The binder covered a mostly helical surface of ribonuclease VapC, where hydrophobic side chains lay among acidic and basic ones. It was an antibody Fv, with its heavy chain (HC) and light chain (LC) each numbered sequentially. All structures and binding effects were predictions from the scoring of modelled interfaces, and none was measured.

Target sequence: MTFLLDTNVISEGFRRFPDHNVIDWLDEVPEESTFISAVTVGEVRKGIEKLPLGRRRRNLEVWLVESLVPRFEGRILAVDAAVADLWGRTLAACQANGRPVDPIDTQIGATALCYELTLATRNLADFAPMGVELFNPWGVEA

Starting design: VH: QVQLVQSGAEVKKPGASVKVSCKAFGYFFAYRHLHWVRQAPGQGLEWVGWIQPIFGITNYAQKFQGRVTMTRDTSISTAYMELSRLRSDDTAVYYCARARLKDKSLDIWGQGTMVTVSS VL: DIQMTQSPSSVSASVGDRVTIACRASESISKSLNWYQQRPGKAPQLLIYAASSLASGVPSRFSGSGSGTDFTLTINSLQPEDFATYYCQQDYTETFTFGGGTKLEIK

The two are predicted to dock like this:
């Protein structure tokens, strides 16, 4: 099974109290079976830029540039014409059905659809209207 | 396959420094604490300290404060432990070990690096 | 720092025996106690975490119990591969400490 990792999955590792189910799952899934969208790189950079200047921001920037991006070399999926076409179709279809979706999320969802990947995310409800195969590594905890 | 692979054995004179490396494979190195534990010949295990790789935060056993420095390079998934002003009683096998998030137990260990300090 | 005291320092036993190893903390550590097995010439391996939970792949003949200050490791039906040194370790504080170890010798 091959996965597109949503930004929230990637970002869990640097939260103050990371969920161990997510990090354990990330370590168990074969590395070569995981992908990220180029949009995720942008979302991580945006989150870093919102931080005040200081050690935390500098360490996350170094990690992004020198660890995350190189780790996914060859597995960072661009929003090319095929993905963009599917993005536009998906966005319009969801809107027509009274289920508007975030345009950034739809680019991630369309990437997963285009490459036939399972989208790993916390936000199942945000992606459900798109018809993408979904997996929540946080699980269903009571 | 999850594993930790350490640098080779070192022979040092008293007063010198040693830097041991520990390269991680098969997991997200940046997301988990890495510990250093040493074992003198014929002796028990002694905790040296830990590093949190993503932010470089460290915590050292009081015995090693001022002599040990733990660093990392997340781009090559590698941790380092440097011990300075070496003494003969620093002769030991030095292990790196990965901590679990849930309970901090040390579930994956490196093969060990023998550091010998002799005149 | 929290002191961890193991007893006995060594034990000799036969295959099939039941062996119990004790570990005492100098102050309450709740269930924050781990056990490691170290075979001669090898790195330690996690055996039990959180006082009583078996690590992955560990045979059911191993069990741990205790809370607070007094903990035990029990090996039922001792096997030849169980010849090793066993260490307890507390992770209750940010400064980990190990017990002195118990060497198990197979007769």
């Amino acid at each position: 099974m091959t996965f597109l990792l949503d930004t929230n999955v990637i970002s869990e590792g640097f939260r103050r109290f990371p969920d161990h189910n997510v990090i354990d799952w990330l370590d168990e899934v074969p590395e070569e079976s995981t992908f990220i969208s180029a949009v995720t790189v942008g979302e991580v950079r945006k989150g870093i830029e919102k931080l005040p200047l200081g050690r935390r921001r500098r360490n996350l920037e170094v990690w992004l540039v020198e660890s995350l991006v190189p780790r996914f070399e060859g597995r960072i999926l661009a929003v090319d014409a095929a993905v963009a076409d599917l993005w536009g179709r998906t966005l319009a279809a969801c809107q027509a059905n009274g289920r508007p979706v975030d345009p950034i999320d739809t680019q991630i969802g369309a990437t997963a659809l285009c490459y036939e990947l399972t989208l790993a995310t916390r936000n199942l409800a945000d992606f459900a209207p798109m018809g993408v195969e979904l997996f929540n590594p946080w699980g269903v905890e009571a | 396959q999850v594993q930790l692979v350490q640098s080779g054995a070192e022979v040092k004179k008293p007063g010198a420094s040693v830097k041991v490396s520990c390269k991680a494979f098969g997991y997200f190195f940046a997301y988990r604490h890495l510990h250093w534990v040493r074992q003198a010949p014929g002796q028990g295990l002694e905790w040296v300290g830990w590093i949190q790789p993503i932010f470089g935060i460290t915590n050292y056993a009081q015995k090693f404060q001022g002599r040990v420095t733990m660093t990392r390079d997340t781009s090559i998934s590698t941790a380092y432990m440097e011990l300075s002003r070496l003494r003969s009683d620093d002769t030991a096998v030095y292990y790196c070990a990965r901590a679990r998030l849930k309970d901090k137990s040390l579930d994956i260990w490196g093969q060990g690096t023998m550091v010998t300090v002799s005149s | 720092d929290i002191q961890m005291t193991q007893s006995p320092s060594s034990v000799s036993a036969s295959v099939g025996d039941r062996v119990t190893i004790a570990c005492r903390a100098s102050e309450s550590i709740s269930k924050s106690l781990n056990w490691y097995q170290q075979r001669p010439g090898k790195a330690p391996q996690l055996l039990i975490y959180a006082a009583s939970s078996l690590a992955s792949g560990v045979p059911s003949r191993f069990s741990g119990s205790g809370s607070g200050t007094d903990f035990t490791l029990t090996i039922n039906s001792l096997q030849p591969e169980d010849f090793a040194t066993y260490y307890c370790q507390q992770d209750y504080t940010e400064t980990f400490t190990f017990g002195g170890g118990t060497k198990l010798e197979i007769k």

The starting design met the target through the HC loops CDR-H1, CDR-H2 and CDR-H3, together with a stretch of framework. Binder residues are prefixed HC below, and residues without a prefix belong to VapC.

## Variant 1: HC Arg32Leu

The HC Arg32Leu form was predicted to perform far worse against the target than the starting design. In CDR-H1, the arginine had formed salt bridges with Asp24 and Asp27 while resting against Ile23. The variant could not be placed reliably, probably because leucine offered no charge to pair with this acidic patch.

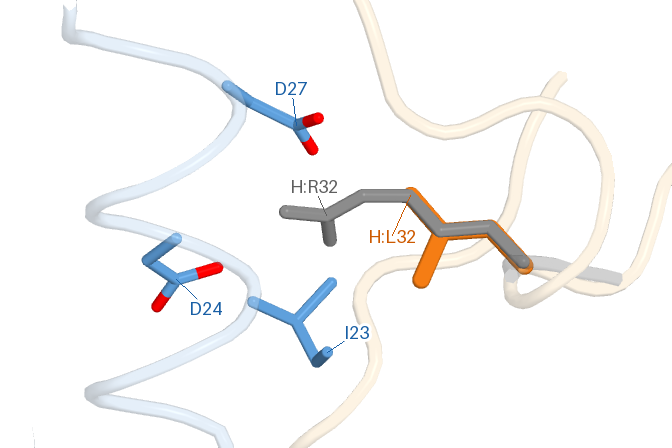
HC Arg32Leu is overlaid on the earlier pose near Ile23, Asp24 and Asp27, with the old side chain gray, the new one orange and target residues blue. Here and below, any dashes link polar atoms that lie close in one sampled model; some don't hold up in repeat predictions, and the text doesn't count them.

## Variant 2: HC Arg98Tyr

HC Arg98Tyr made predicted binding far weaker. This CDR-H3 arginine had also been salt-bridged to Asp27, and no dependable binding geometry emerged with tyrosine. A neutral ring, even one able to donate a hydrogen bond, was apparently a poor substitute for the positive charge.

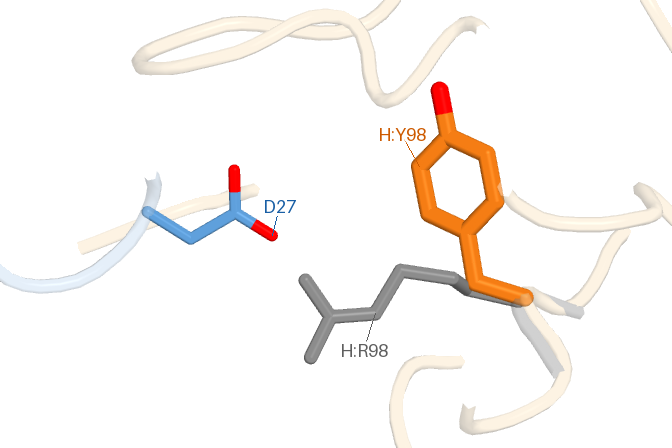
HC Arg98Tyr is overlaid on the earlier pose beside Asp27.

## Variant 3: HC Tyr27Ile

Computed affinity after HC Tyr27Ile was greatly reduced. The CDR-H1 tyrosine had lain against Asp27, whereas the variant's position on the target was uncertain. That contact alone hardly explained so large a loss, although the ring may also have supported the shape of the loop.

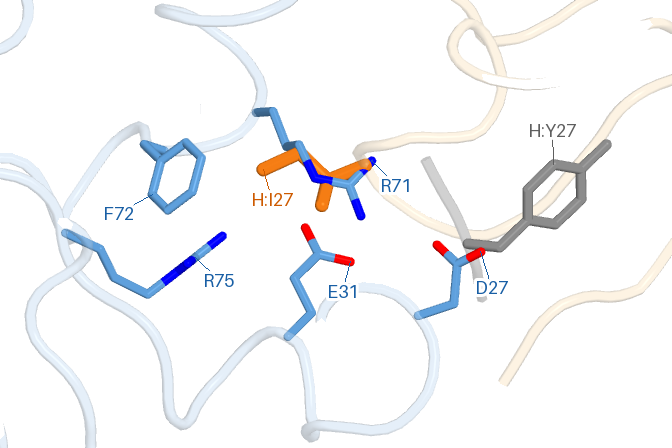
HC Tyr27Ile is overlaid on the earlier pose among Asp27, Glu31, Arg71, Phe72 and Arg75.

## Variant 4: HC Ile57Asp

HC Ile57Asp was a large predicted improvement on the starting design. The CDR-H2 isoleucine had made no consistent target contact. Aspartate formed a salt bridge with Arg55, which also gained a backbone hydrogen bond with HC Phe55. The benefit plausibly came from giving a basic patch an acidic partner, and the replacement was carried forward.

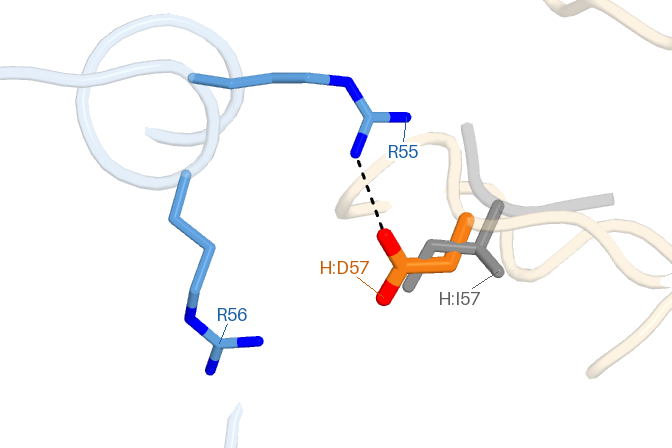
HC Ile57Asp is shown with Arg55 and Arg56.

## Variant 5: HC Phe55Tyr

With HC Phe55Tyr, modelled binding appeared essentially unaffected relative to the best design so far. The CDR-H2 phenylalanine had nestled against Phe14, Arg56 and Leu60, with backbone hydrogen bonds to Arg55 and Asn59. Tyrosine preserved these and added a hydrogen bond to the Phe14 backbone, which perhaps only repaid the cost of taking its hydroxyl out of water. Phenylalanine was retained.

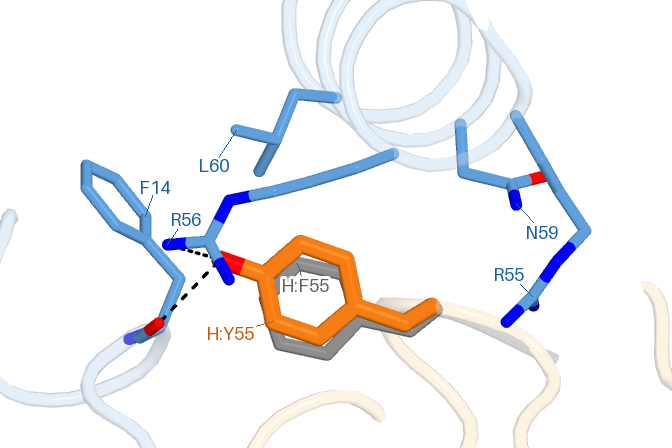
HC Phe55Tyr is shown with Phe14, Arg55, Arg56, Asn59 and Leu60.

## Variant 6: HC Leu101Trp

According to the model, binding after HC Leu101Trp fell far below that of the best design so far. The CDR-H3 leucine had touched His20 and Ile23, but tryptophan kept only His20. A new salt bridge between HC Asp57 and Arg56 did not compensate, and the indole was probably too bulky to settle against this helix.

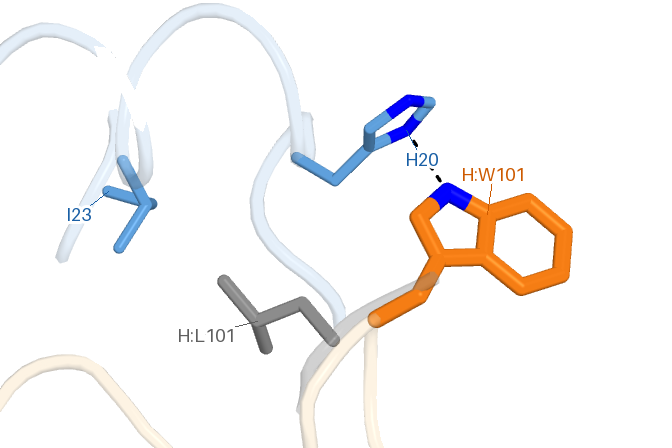
HC Leu101Trp is shown beside His20 and Ile23.

## Variant 7: HC Arg32Ile

The HC Arg32Ile form performed far worse in the predictions than the best design so far. It removed the charge that had paired with Asp24 and Asp27, and no reliable complex was obtained. Like leucine before it, isoleucine suggested that hydrophobic bulk could not stand in for those salt bridges.

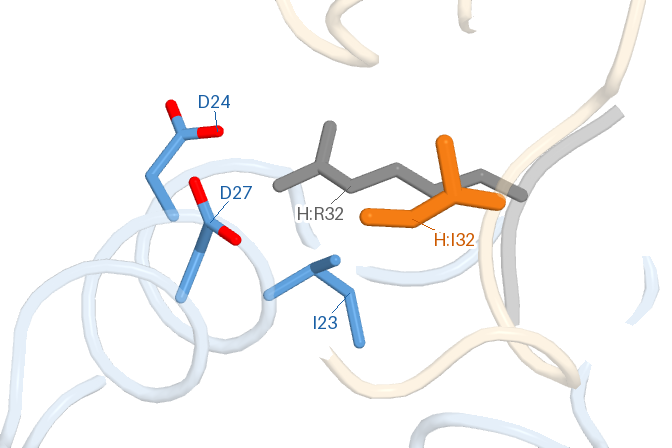
HC Arg32Ile is shown with Ile23, Asp24 and Asp27.

## Variant 8: HC Phe55Asp

HC Phe55Asp made computed binding much weaker. The ring that had covered Phe14, Arg56 and Leu60 was gone, and the variant could not be positioned with confidence. Despite the nearby arginines, a small charged group seemed ill suited to this largely hydrophobic site.

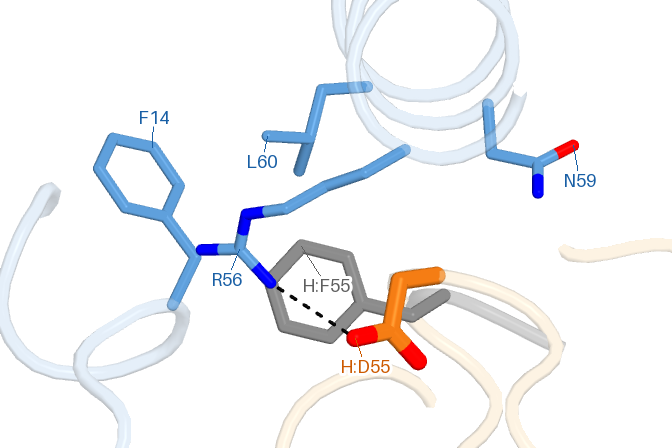
HC Phe55Asp is shown with Phe14, Arg56, Asn59 and Leu60.

## Variant 9: HC Leu101Ala

Predicted affinity after HC Leu101Ala was about unchanged. Alanine still reached His20 and Ile23, as leucine had, which implied that the useful packing lay close to the loop backbone. The best design so far kept its leucine.

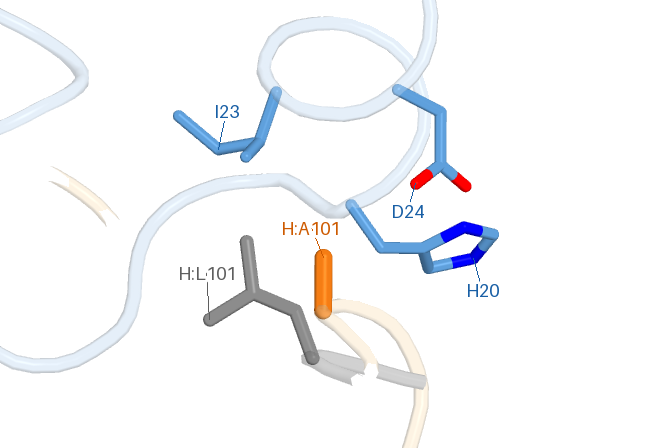
HC Leu101Ala is shown near His20, Ile23 and Asp24.

## Variant 10: HC Phe55Pro

HC Phe55Pro was a large predicted regression from the best design so far, and its arrangement on the target remained unresolved. Proline lacked the aromatic surface that had met Phe14, Arg56 and Leu60. It may also have distorted the backbone that hydrogen-bonded to Arg55 and Asn59.

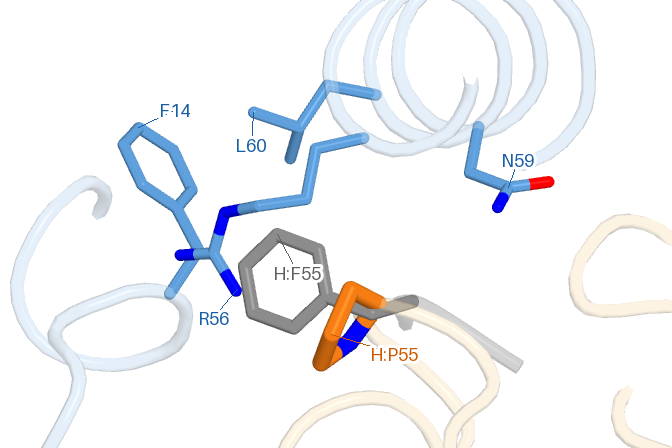
HC Phe55Pro is overlaid on the earlier pose with Phe14, Arg56, Asn59 and Leu60.

## Variant 11: HC Leu101Val

In the presence of HC Leu101Val, modelled binding appeared enhanced. Valine kept leucine's contacts with His20 and Ile23 and added Pro18 in the adjoining target loop, while HC Asp57 gained a salt bridge with Arg56. That bridge had also appeared with tryptophan, so the fit of the compact, branched side chain seemed the likelier explanation. Valine was carried forward alongside HC Asp57.

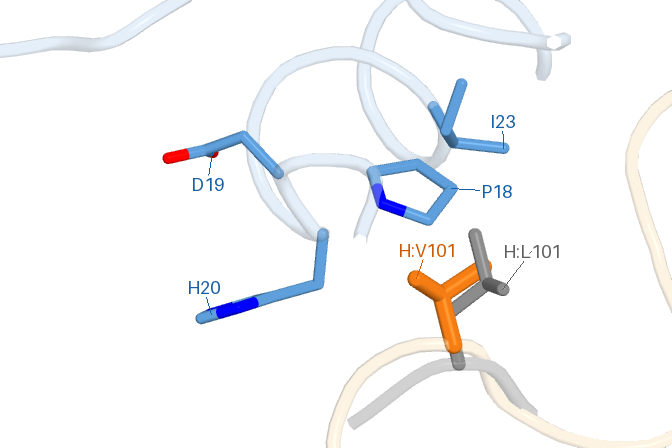
HC Leu101Val is shown with Pro18, Asp19, His20 and Ile23.

## Variant 12: HC Phe28Leu

In the model, HC Phe28Leu moved binding downward from the best design so far. Like phenylalanine at this CDR-H1 position, leucine contacted Leu26 and Arg71 and made a backbone hydrogen bond to Asp27. In the framework, HC Thr74 came against Trp63, and HC Arg72 lost its hydrogen bond to Asn59. Either that loss or the smaller surface of leucine could have contributed to the decline.

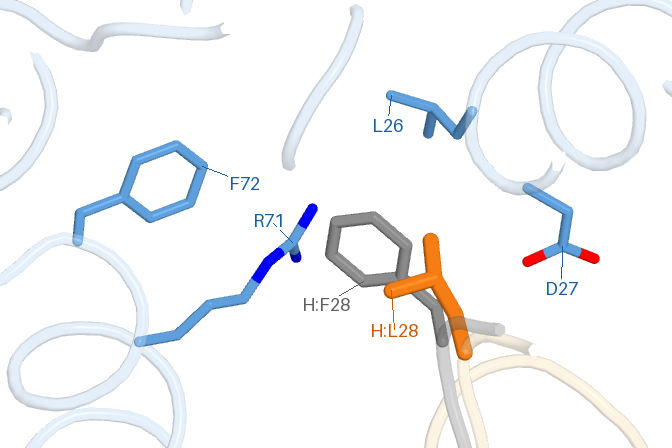
HC Phe28Leu is shown with Leu26, Asp27, Arg71 and Phe72.

## Variant 13: HC Phe28Trp

The HC Phe28Trp form was predicted to perform better than the best design so far. Tryptophan retained phenylalanine's contacts, extended the packing to Asp27, Leu68 and Phe72, and hydrogen-bonded to the Leu26 backbone. Its broader ring and NH donor seemed to suit this site, although HC Val101 lost touch with Pro18. The replacement was carried forward.

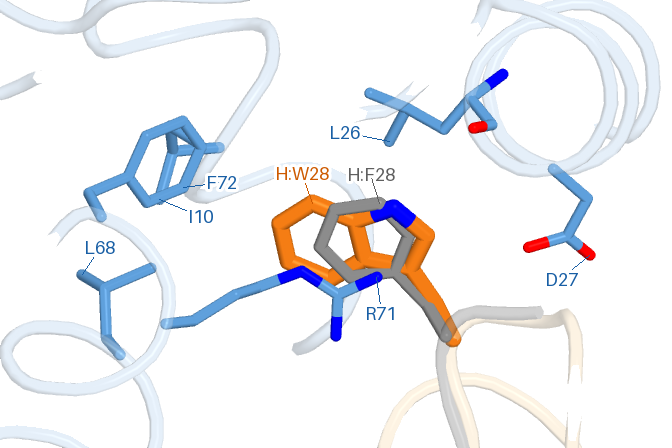
HC Phe28Trp is shown among Ile10, Leu26, Asp27, Leu68, Arg71 and Phe72.

## Variant 14: HC Phe55Asp

HC Phe55Asp, now in a design containing HC Trp28 and HC Val101, made predicted binding weaker. Aspartate formed a salt bridge with Arg56, but HC Asp57 lost its own bridge to that residue. The ring's packing and the backbone hydrogen bond to Arg55 disappeared, while the bond to Asn59 survived. Elsewhere, HC Val101 regained Pro18, and HC Asp73 no longer sat near the like charge of Glu66. These gains apparently did not repay the loss of packing against Phe14 and Leu60.

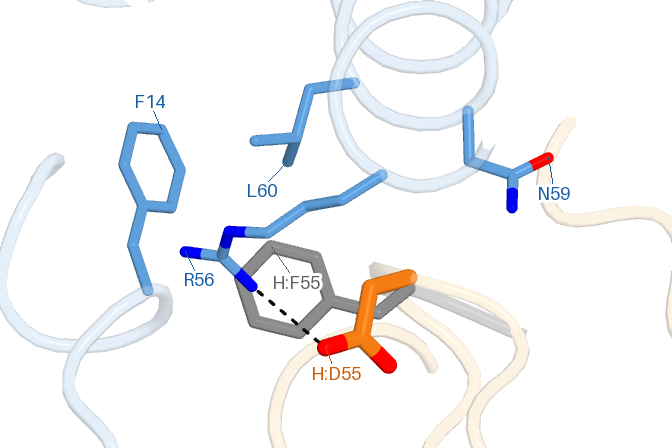
HC Phe55Asp is shown beside Phe14, Arg56, Asn59 and Leu60.

## Variant 15: HC Gly56Glu

Computed affinity after HC Gly56Glu was essentially unchanged. The CDR-H2 glycine had only grazed Arg55 and Asn59, whereas glutamate formed a salt bridge with Arg55, and HC Val101 again reached Pro18. With HC Asp57 already engaging Arg55, another acid may have had little to add. Glycine was retained.

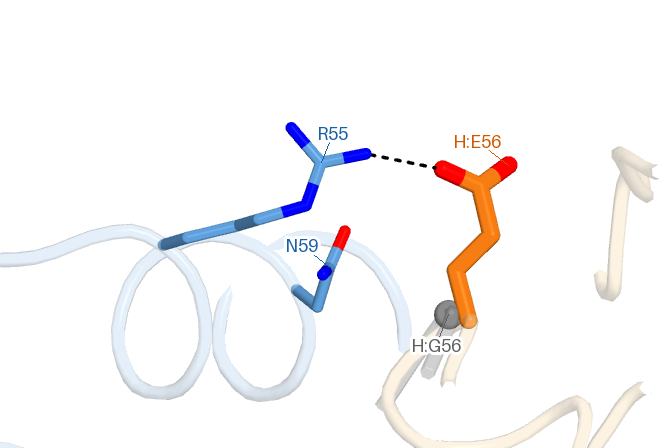
HC Gly56Glu is shown with Arg55 and Asn59.

## Variant 16: HC Phe55Tyr

HC Phe55Tyr, repeated in the newer background, represented no appreciable predicted change from the best design so far. Tyrosine again kept phenylalanine's contacts and hydrogen-bonded to the Phe14 backbone, while HC Arg72 lost its bond to Asn59. The ring seemed to matter more than the hydroxyl, and the replacement was not kept.

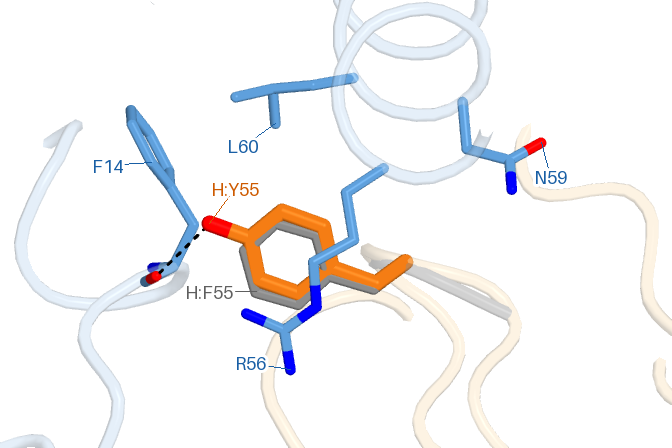
HC Phe55Tyr is shown beside Phe14, Arg56, Asn59 and Leu60.

## The final design and the preferences of VapC

The best design overall was HC Phe28Trp/Ile57Asp/Leu101Val. It was predicted to bind far better than the starting design, through a confidently modelled interface in which the contacts came from the HC.

Final design: VH: QVQLVQSGAEVKKPGASVKVSCKAFGYWFAYRHLHWVRQAPGQGLEWVGWIQPIFGDTNYAQKFQGRVTMTRDTSISTAYMELSRLRSDDTAVYYCARARVKDKSLDIWGQGTMVTVSS VL: DIQMTQSPSSVSASVGDRVTIACRASESISKSLNWYQQRPGKAPQLLIYAASSLASGVPSRFSGSGSGTDFTLTINSLQPEDFATYYCQQDYTETFTFGGGTKLEIK

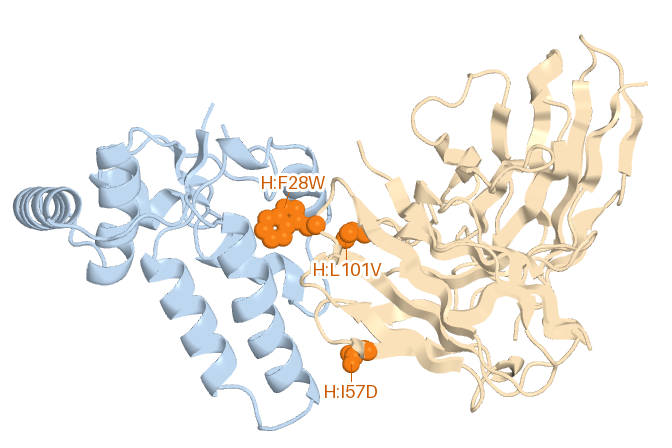
The final complex is shown with VapC pale blue, the binder pale orange and the side chains of HC Phe28Trp/Ile57Asp/Leu101Val as orange spheres.

The predictions favored charges matched to each side of the site: arginines at HC 32 and HC 98 for the acidic patch around Asp24 and Asp27, and aspartate at HC 57 for Arg55 and Arg56. They also favored aromatic side chains, with tyrosine at HC 27, tryptophan at HC 28 against Leu26, Leu68 and Phe72, and phenylalanine or tyrosine at HC 55 over Phe14 and Leu60. At HC 101, facing His20 and Ile23, compact valine did best, with alanine and leucine tolerated. HC Tyr31 and HC Ile54 supplied further packing around Trp63, but were never varied.

The predictions disfavored replacing either arginine with the neutral residues tried, removing the aromatic rings at HC 27, HC 28 or HC 55, and placing tryptophan at HC 101. An extra polar contact, whether from tyrosine at HC 55 or glutamate at HC 56, was not enough to improve predicted binding.